The target was a ribbon-helix-helix CopG domain-containing protein from Geminocystaceae, and the binder was a nanobody.

Target sequence: MKKKLFTPIYDENKVRFNLSIDPRLKQKLEELKAKNDISISERVEALYRQHQKIIEGIEVPQSLFLRRKGQRGVGMYSENQQVRVTCGIHITPSAKKFLELSAKQKGTDCSKLIELALKQIYD

Starting nanobody: QVQLQESGGGLVQAGGSLRLSCAASEHKGIIFVVGWFRQAPGKEREFVAAILRNSGSTYYADSVKGRFTISRDNAKRTQYLQMSSLKPEDTAVYYCAAADLFLGVPLPRRWNYWGQGTQVTVSS

Predicted starting complex, target first:
Amino acid sequence: MKKKLFTPIYDENKVRFNLSIDPRLKQKLEELKAKNDISISERVEALYRQHQKIIEGIEVPQSLFLRRKGQRGVGMYSENQQVRVTCGIHITPSAKKFLELSAKQKGTDCSKLIELALKQIYD
Amino acid sequence: QVQLQESGGGLVQAGGSLRLSCAASEHKGIIFVVGWFRQAPGKEREFVAAILRNSGSTYYADSVKGRFTISRDNAKRTQYLQMSSLKPEDTAVYYCAAADLFLGVPLPRRWNYWGQGTQVTVSS
């Protein structure tokens, strides 16, 4: 039987949170999980527990705007922002509230804030 | 990438002391925790001590509590492991390490950056 790693126990029950992020970032985080045995959930929780200053310093870019192409009725997205995938994670209510309030304060959604932070850390 | 350089290893008699140093060079990357692991011949690499860069909180393996002290000097980007009351079972290669997260159980695979190691030998 594989020896279990100790996972930190917080004074809160975790709640489900749906994270919508760039598929390439998700793939990178899954690769890191295979290497380090640290889940996406744990990395998002750590943004609250260990990396609040990164969150506080995130600047939401004035990104490329969508435009139509072809017959003027067809839109396109920038290639690095066009597709998102959903993954269900579990984080504490305190982490969720911190990330939601931080996203609101910066004028963005929670998934985008988390995506920007994780890209800055894990590239 | 973080580059770590250990120094201070050597041969010492049981009951003696050594101080290991680990200097970090210029790097790109996020570091939350720095610390030490050790590996004795024929054994797996094991956690020794860690210090968090934000709070200075320290953590020790049970086998070294009360005998080893980890500290840091932020101005020099250097951390130290002061080892006292050394025992022959402390003989190992000691590795400086750093990571972007600290989850309480410091398994080697959870640490991103490693030094080359420095030999500590404690004679009877």

With each chain numbered sequentially, the site comprised helical target residues, including N36, R43, Q50, I54, I121 and Y122, and the loop residues D37, I38 and H51. The nanobody met this mixed polar and hydrophobic surface mainly through its CDR3 loop, assisted by CDR1, and served as the first running best. All complexes described here were modeled, and the binding outcomes are predictions drawn from them rather than measurements.

## Design 1: I30V+L103V

Binder I30 in CDR1 rested against target I54 and I121, and L103 in CDR3 against target P8 and I38. With valine at both positions, predicted affinity increased, and this became the running best. V30 kept both partners, while V103 retained only I38. Smaller hydrophobic side chains apparently sufficed, although neither substitution can be credited alone.

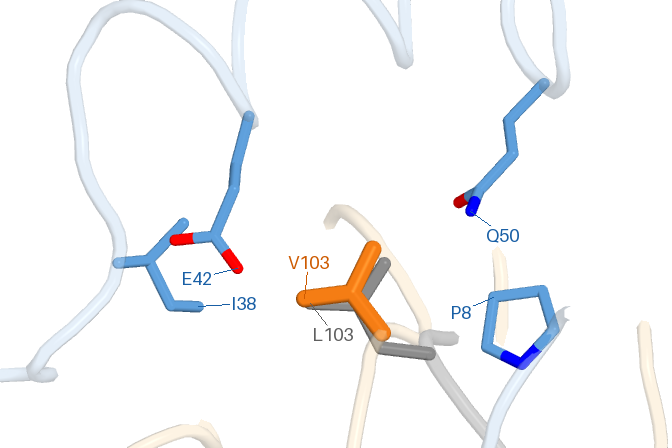
L103V with target P8, I38, E42 and Q50, the old side chain in gray, the new in orange and target residues in blue. Only one of the repeated predictions is pictured each time, with dashes for its possible hydrogen bonds; only those that persist from model to model count as bonds in the text.

## Design 2: Y59L+D100N

Y59 in CDR2 grazed target L5. D100 in CDR3 formed a salt bridge with target R43, a hydrogen bond to Y122 and a backbone hydrogen bond to H51. The pair was predicted to be helpful and was carried forward. L59 had no stable partner, while N100 kept the H51 bond and lay against target I121 and Y122. The R43 salt bridge disappeared, as did one between binder R109 and target D37. A neutral amide may be easier to bury here than a carboxylate, though its effect was not isolated.

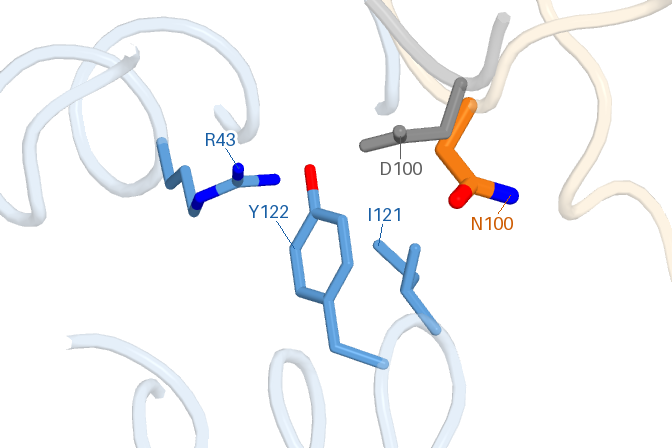
D100N with target R43, I121 and Y122.

## Design 3: R110S

R110 in CDR3 made a salt bridge with target D37, hydrogen-bonded to the N36 backbone and leaned on N36 and I38. The serine variant was expected to be a much weaker binder and was set aside. S110 only brushed N36 and I38, probably because it lacked both the reach and the charge of arginine.

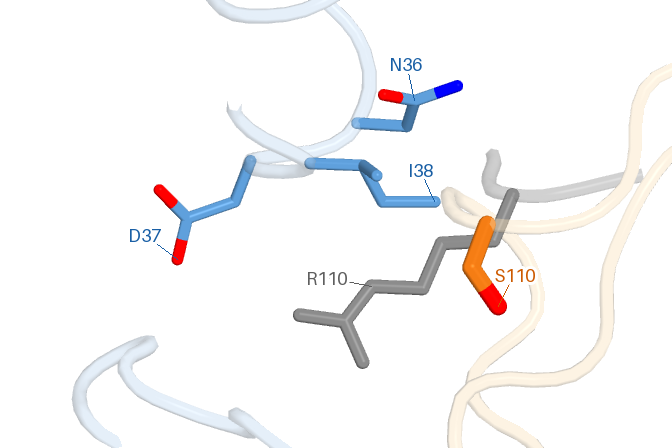
R110S with target N36, D37 and I38.

## Design 4: K28N+V105I

K28 in CDR1 lightly touched target Q120, and V105 in CDR3 sat against target F6. Predicted affinity hardly changed, so the running best stood. N28 remained marginal, and I105 made no lasting contact, suggesting that this contact with F6 was dispensable.

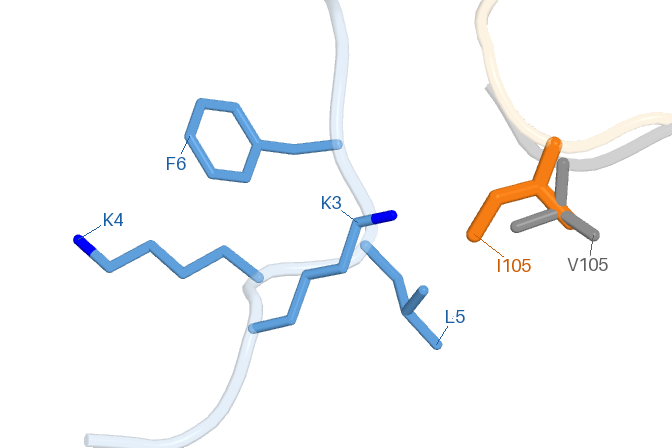
V105I with target K3, K4, L5 and F6.

## Design 5: F32Y+L59M

F32 in CDR1 lay against target Q50, whereas binder L59 had no regular partner. The substitutions were predicted to be harmless but brought no gain and were not kept. Y32 still met Q50, and M59 stayed free. Retaining the aromatic ring probably preserved the packing.

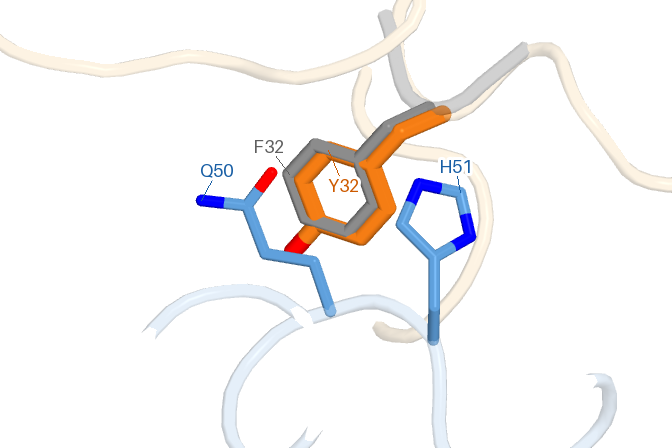
F32Y with target Q50 and H51.

## Design 6: F32L+L59E

Here leucine replaced the ring beside target Q50, and glutamate replaced the unengaged L59. By the model, this design was far less likely to bind, and it was dropped. L32 touched target Q50 and H51, while E59 met target K4 and L5 and hydrogen-bonded to the L5 backbone. Losing the flat ring or partly burying a charge may have outweighed the added contacts.

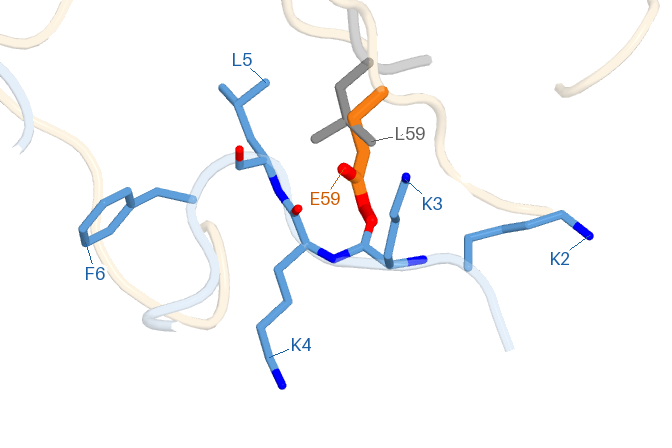
L59E with target residues K2 through F6.

## Design 7: P106Y

P106 in CDR3 had no persistent contact with the target. Tyrosine decreased predicted affinity, and proline stayed. Y106 reached target L5, while contacts around target N36 rearranged: binder R109 and N112 gained hydrogen bonds to it, and R110 stopped packing against it. Proline's constrained backbone may have helped shape the loop.

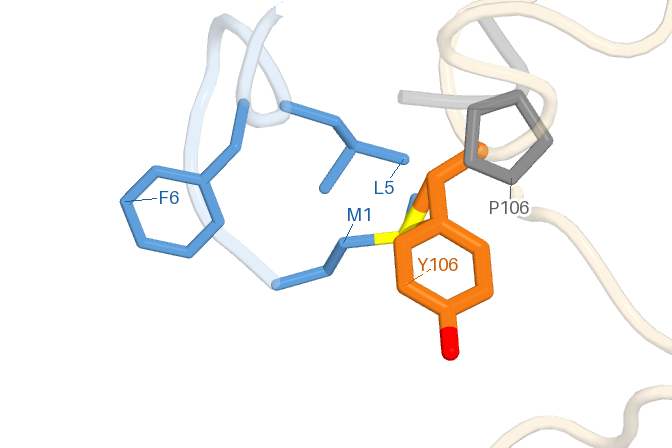
P106Y with target M1, L5 and F6.

## Design 8: V30T

In the running best, V30 contacted target I121. Threonine was expected to give an about equally strong binder and was not adopted. T30 touched target Q120 as well as I121. Its similar branched shape probably allowed this position to accept a hydroxyl group.

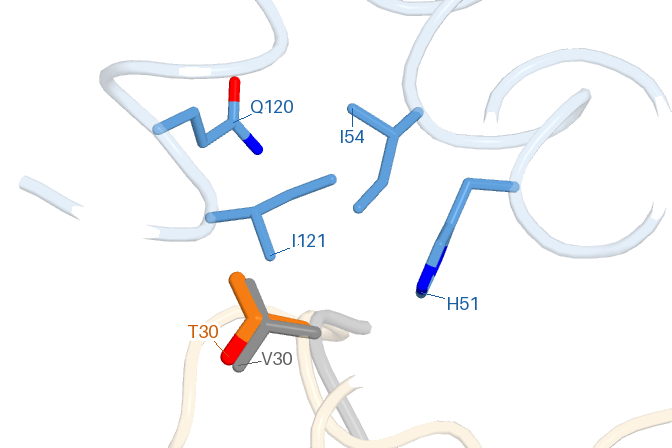
V30T with target H51, I54, Q120 and I121.

## Design 9: N100D+F102L

N100 lay against target I121 and Y122 with a backbone hydrogen bond to H51, and F102 in CDR3 made a backbone hydrogen bond to target Q50. Predicted affinity decreased sharply, and neither substitution was kept. Both backbone bonds survived, and D100 regained the salt bridge with target R43. Burying the charge, losing the aromatic bulk, or both may have cost more than that ion pair returned.

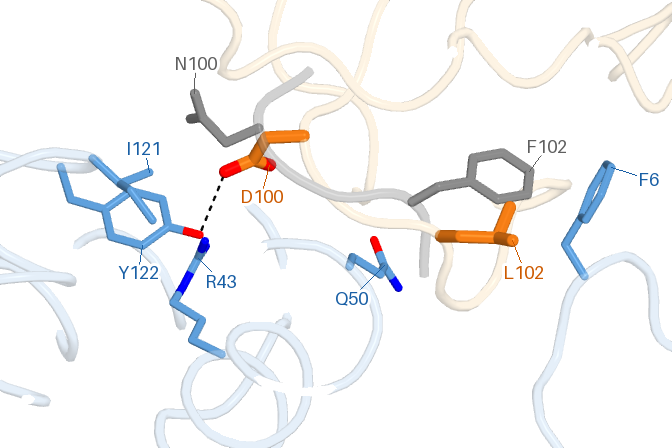
N100D+F102L with target F6, R43, Q50, I121 and Y122.

## Design 10: R53G+F102L

R53 in CDR2 skimmed target Q50 and H51, while F102 held its backbone bond to Q50. This combination was predicted to be very harmful and was discarded. G53 lost touch with the target, and L102 kept the bond. A second large loss involving F102L cast suspicion on it, although glycine could also have loosened CDR2.

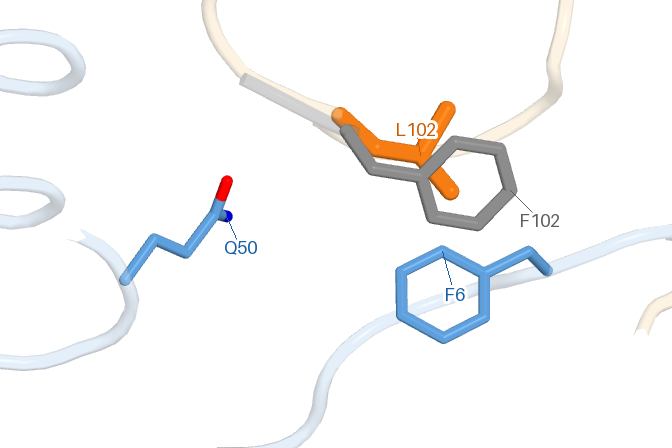
F102L with target F6 and Q50.

## Design 11: R109L+R110N

Both CDR3 arginines rested on target N36, with R110 also engaging D37 and I38. The model made this design much less likely to bind, leaving the running best in place. The nanobody shifted on the target, and although L109 still met N36, N110 barely reached N36 and I38. As with serine, losing the salt bridge and hydrogen bond of R110 was a likely cause.

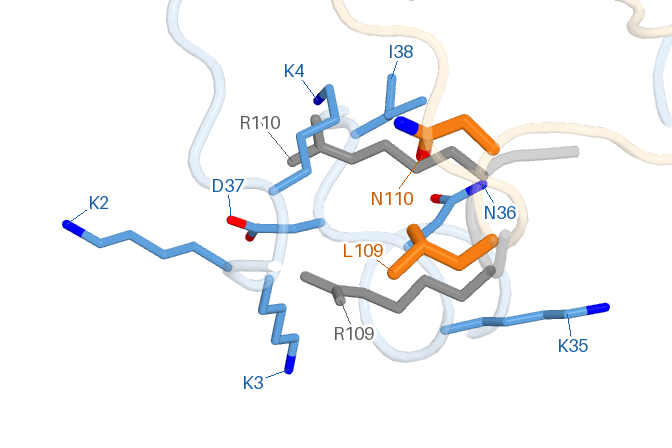
R109L+R110N with target residues including K35, N36, D37 and I38.

## Design 12: V105F

V105, which touched target F6, was exchanged for phenylalanine. A far weaker binder was expected, so valine remained. F105 found no stable partner, and binder R110 lost its packing against target N36. Isoleucine had given up F6 without penalty, so the larger ring may instead have disturbed the conformation of CDR3.

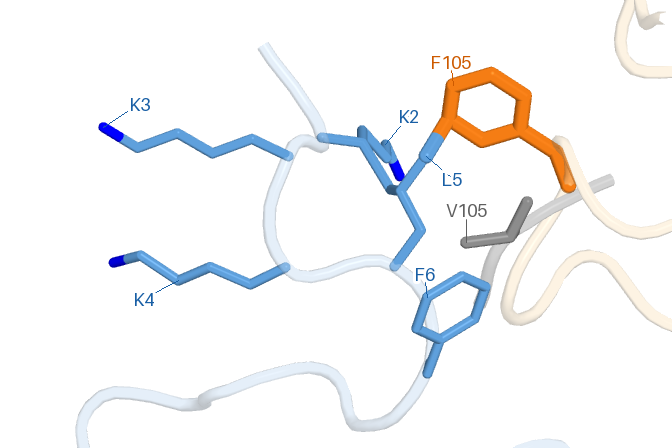
V105F with target residues K2 through F6.

## Design 13: L101I

L101 in CDR3 nestled among target I38, R43, A46 and Y122. Isoleucine increased predicted affinity and entered the running best. I101 kept the contacts with I38, R43 and A46 but left Y122. Because the side chains are isomers, the gain probably reflected shape, with branching nearer the backbone better suiting this patch.

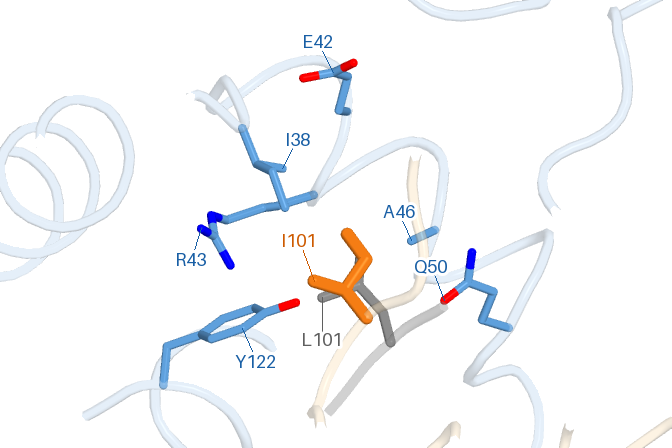
L101I with target I38, E42, R43, A46, Q50 and Y122.

## Design 14: S57D+L59Y

Neither S57 nor L59 in CDR2 consistently touched the target. Together the substitutions were predicted to be about neutral, and they were not carried forward. D57 stayed unengaged, while Y59 and binder P106 met target F6. These peripheral contacts apparently added little.

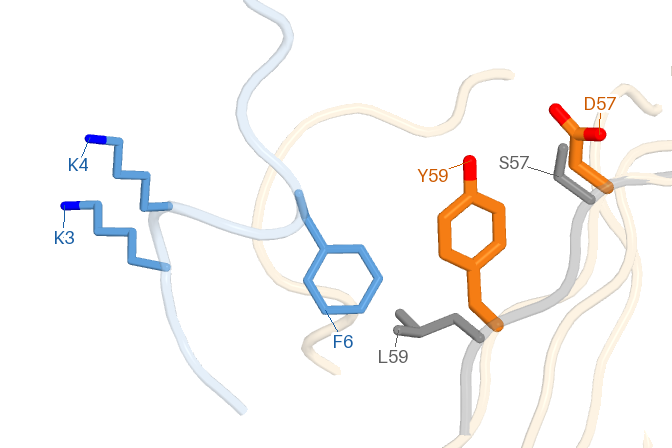
S57D+L59Y with target K3, K4 and F6.

## Design 15: L52V+P106S

L52 in CDR2 and P106 in CDR3 both lacked lasting target contacts. By the model, the variant was less likely to bind, and it was not retained. Neither new residue engaged the target, but the nanobody shifted, and its R109 hydrogen-bonded to the backbone of target A34 and K35. This again fitted a structural role for proline, though L52V may have contributed.

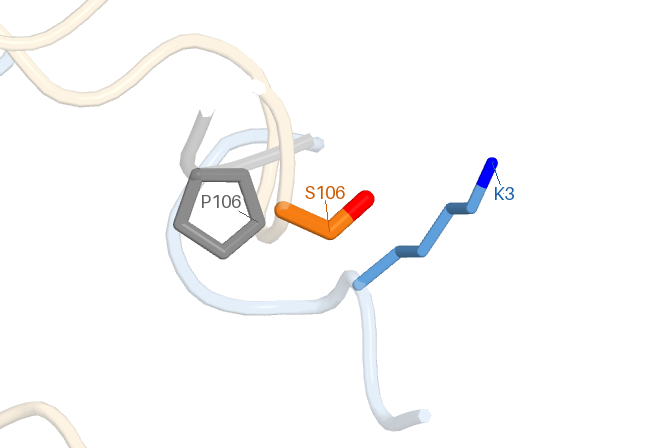
P106S with target K3.

## What the target favors

Design 13 was the best overall, carrying I30V+Y59L+D100N+L101I+L103V. It was expected to be a much stronger binder than the starting nanobody, and its interface was modeled with confidence.

Final nanobody: QVQLQESGGGLVQAGGSLRLSCAASEHKGVIFVVGWFRQAPGKEREFVAAILRNSGSTLYADSVKGRFTISRDNAKRTQYLQMSSLKPEDTAVYYCAAANIFVGVPLPRRWNYWGQGTQVTVSS

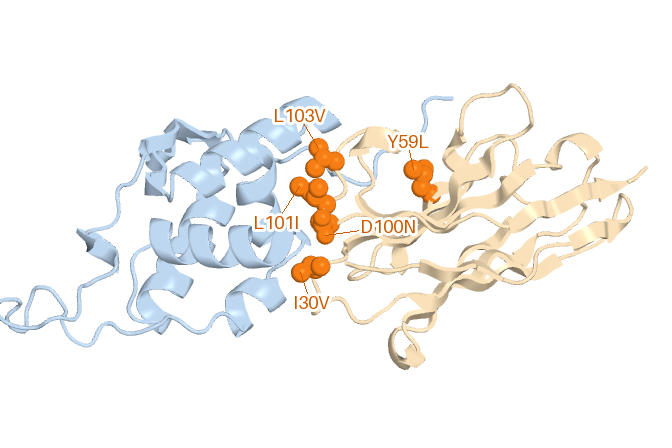
The final complex, with the target in pale blue, the binder in pale orange and side chains that differ from the start as orange spheres.

The predictions favored an interface carried by CDR3. The clearest preferences were arginine at binder position 110, reaching target N36, D37 and I38, and isoleucine at 101, against target I38, R43 and A46. Paired substitutions also supported, less directly, neutral asparagine at 100, phenylalanine at 102 and valine at 103. Backbone hydrogen bonds tied binder N100 to target H51 and binder F102 to target Q50, and in the final model binder R53 also bonded to the Q50 backbone. In CDR1, a small branched residue at 30 suited target I121, and an aromatic ring at 32 appeared to suit Q50.

The predictions argued against shortening R110, placing a bulky ring at 105 or replacing P106, and more tentatively against leucine at 32 or 102 and glutamate at 59. Added contacts with the target's N-terminal segment brought no predicted gain, and designs with more salt bridges were not necessarily favored.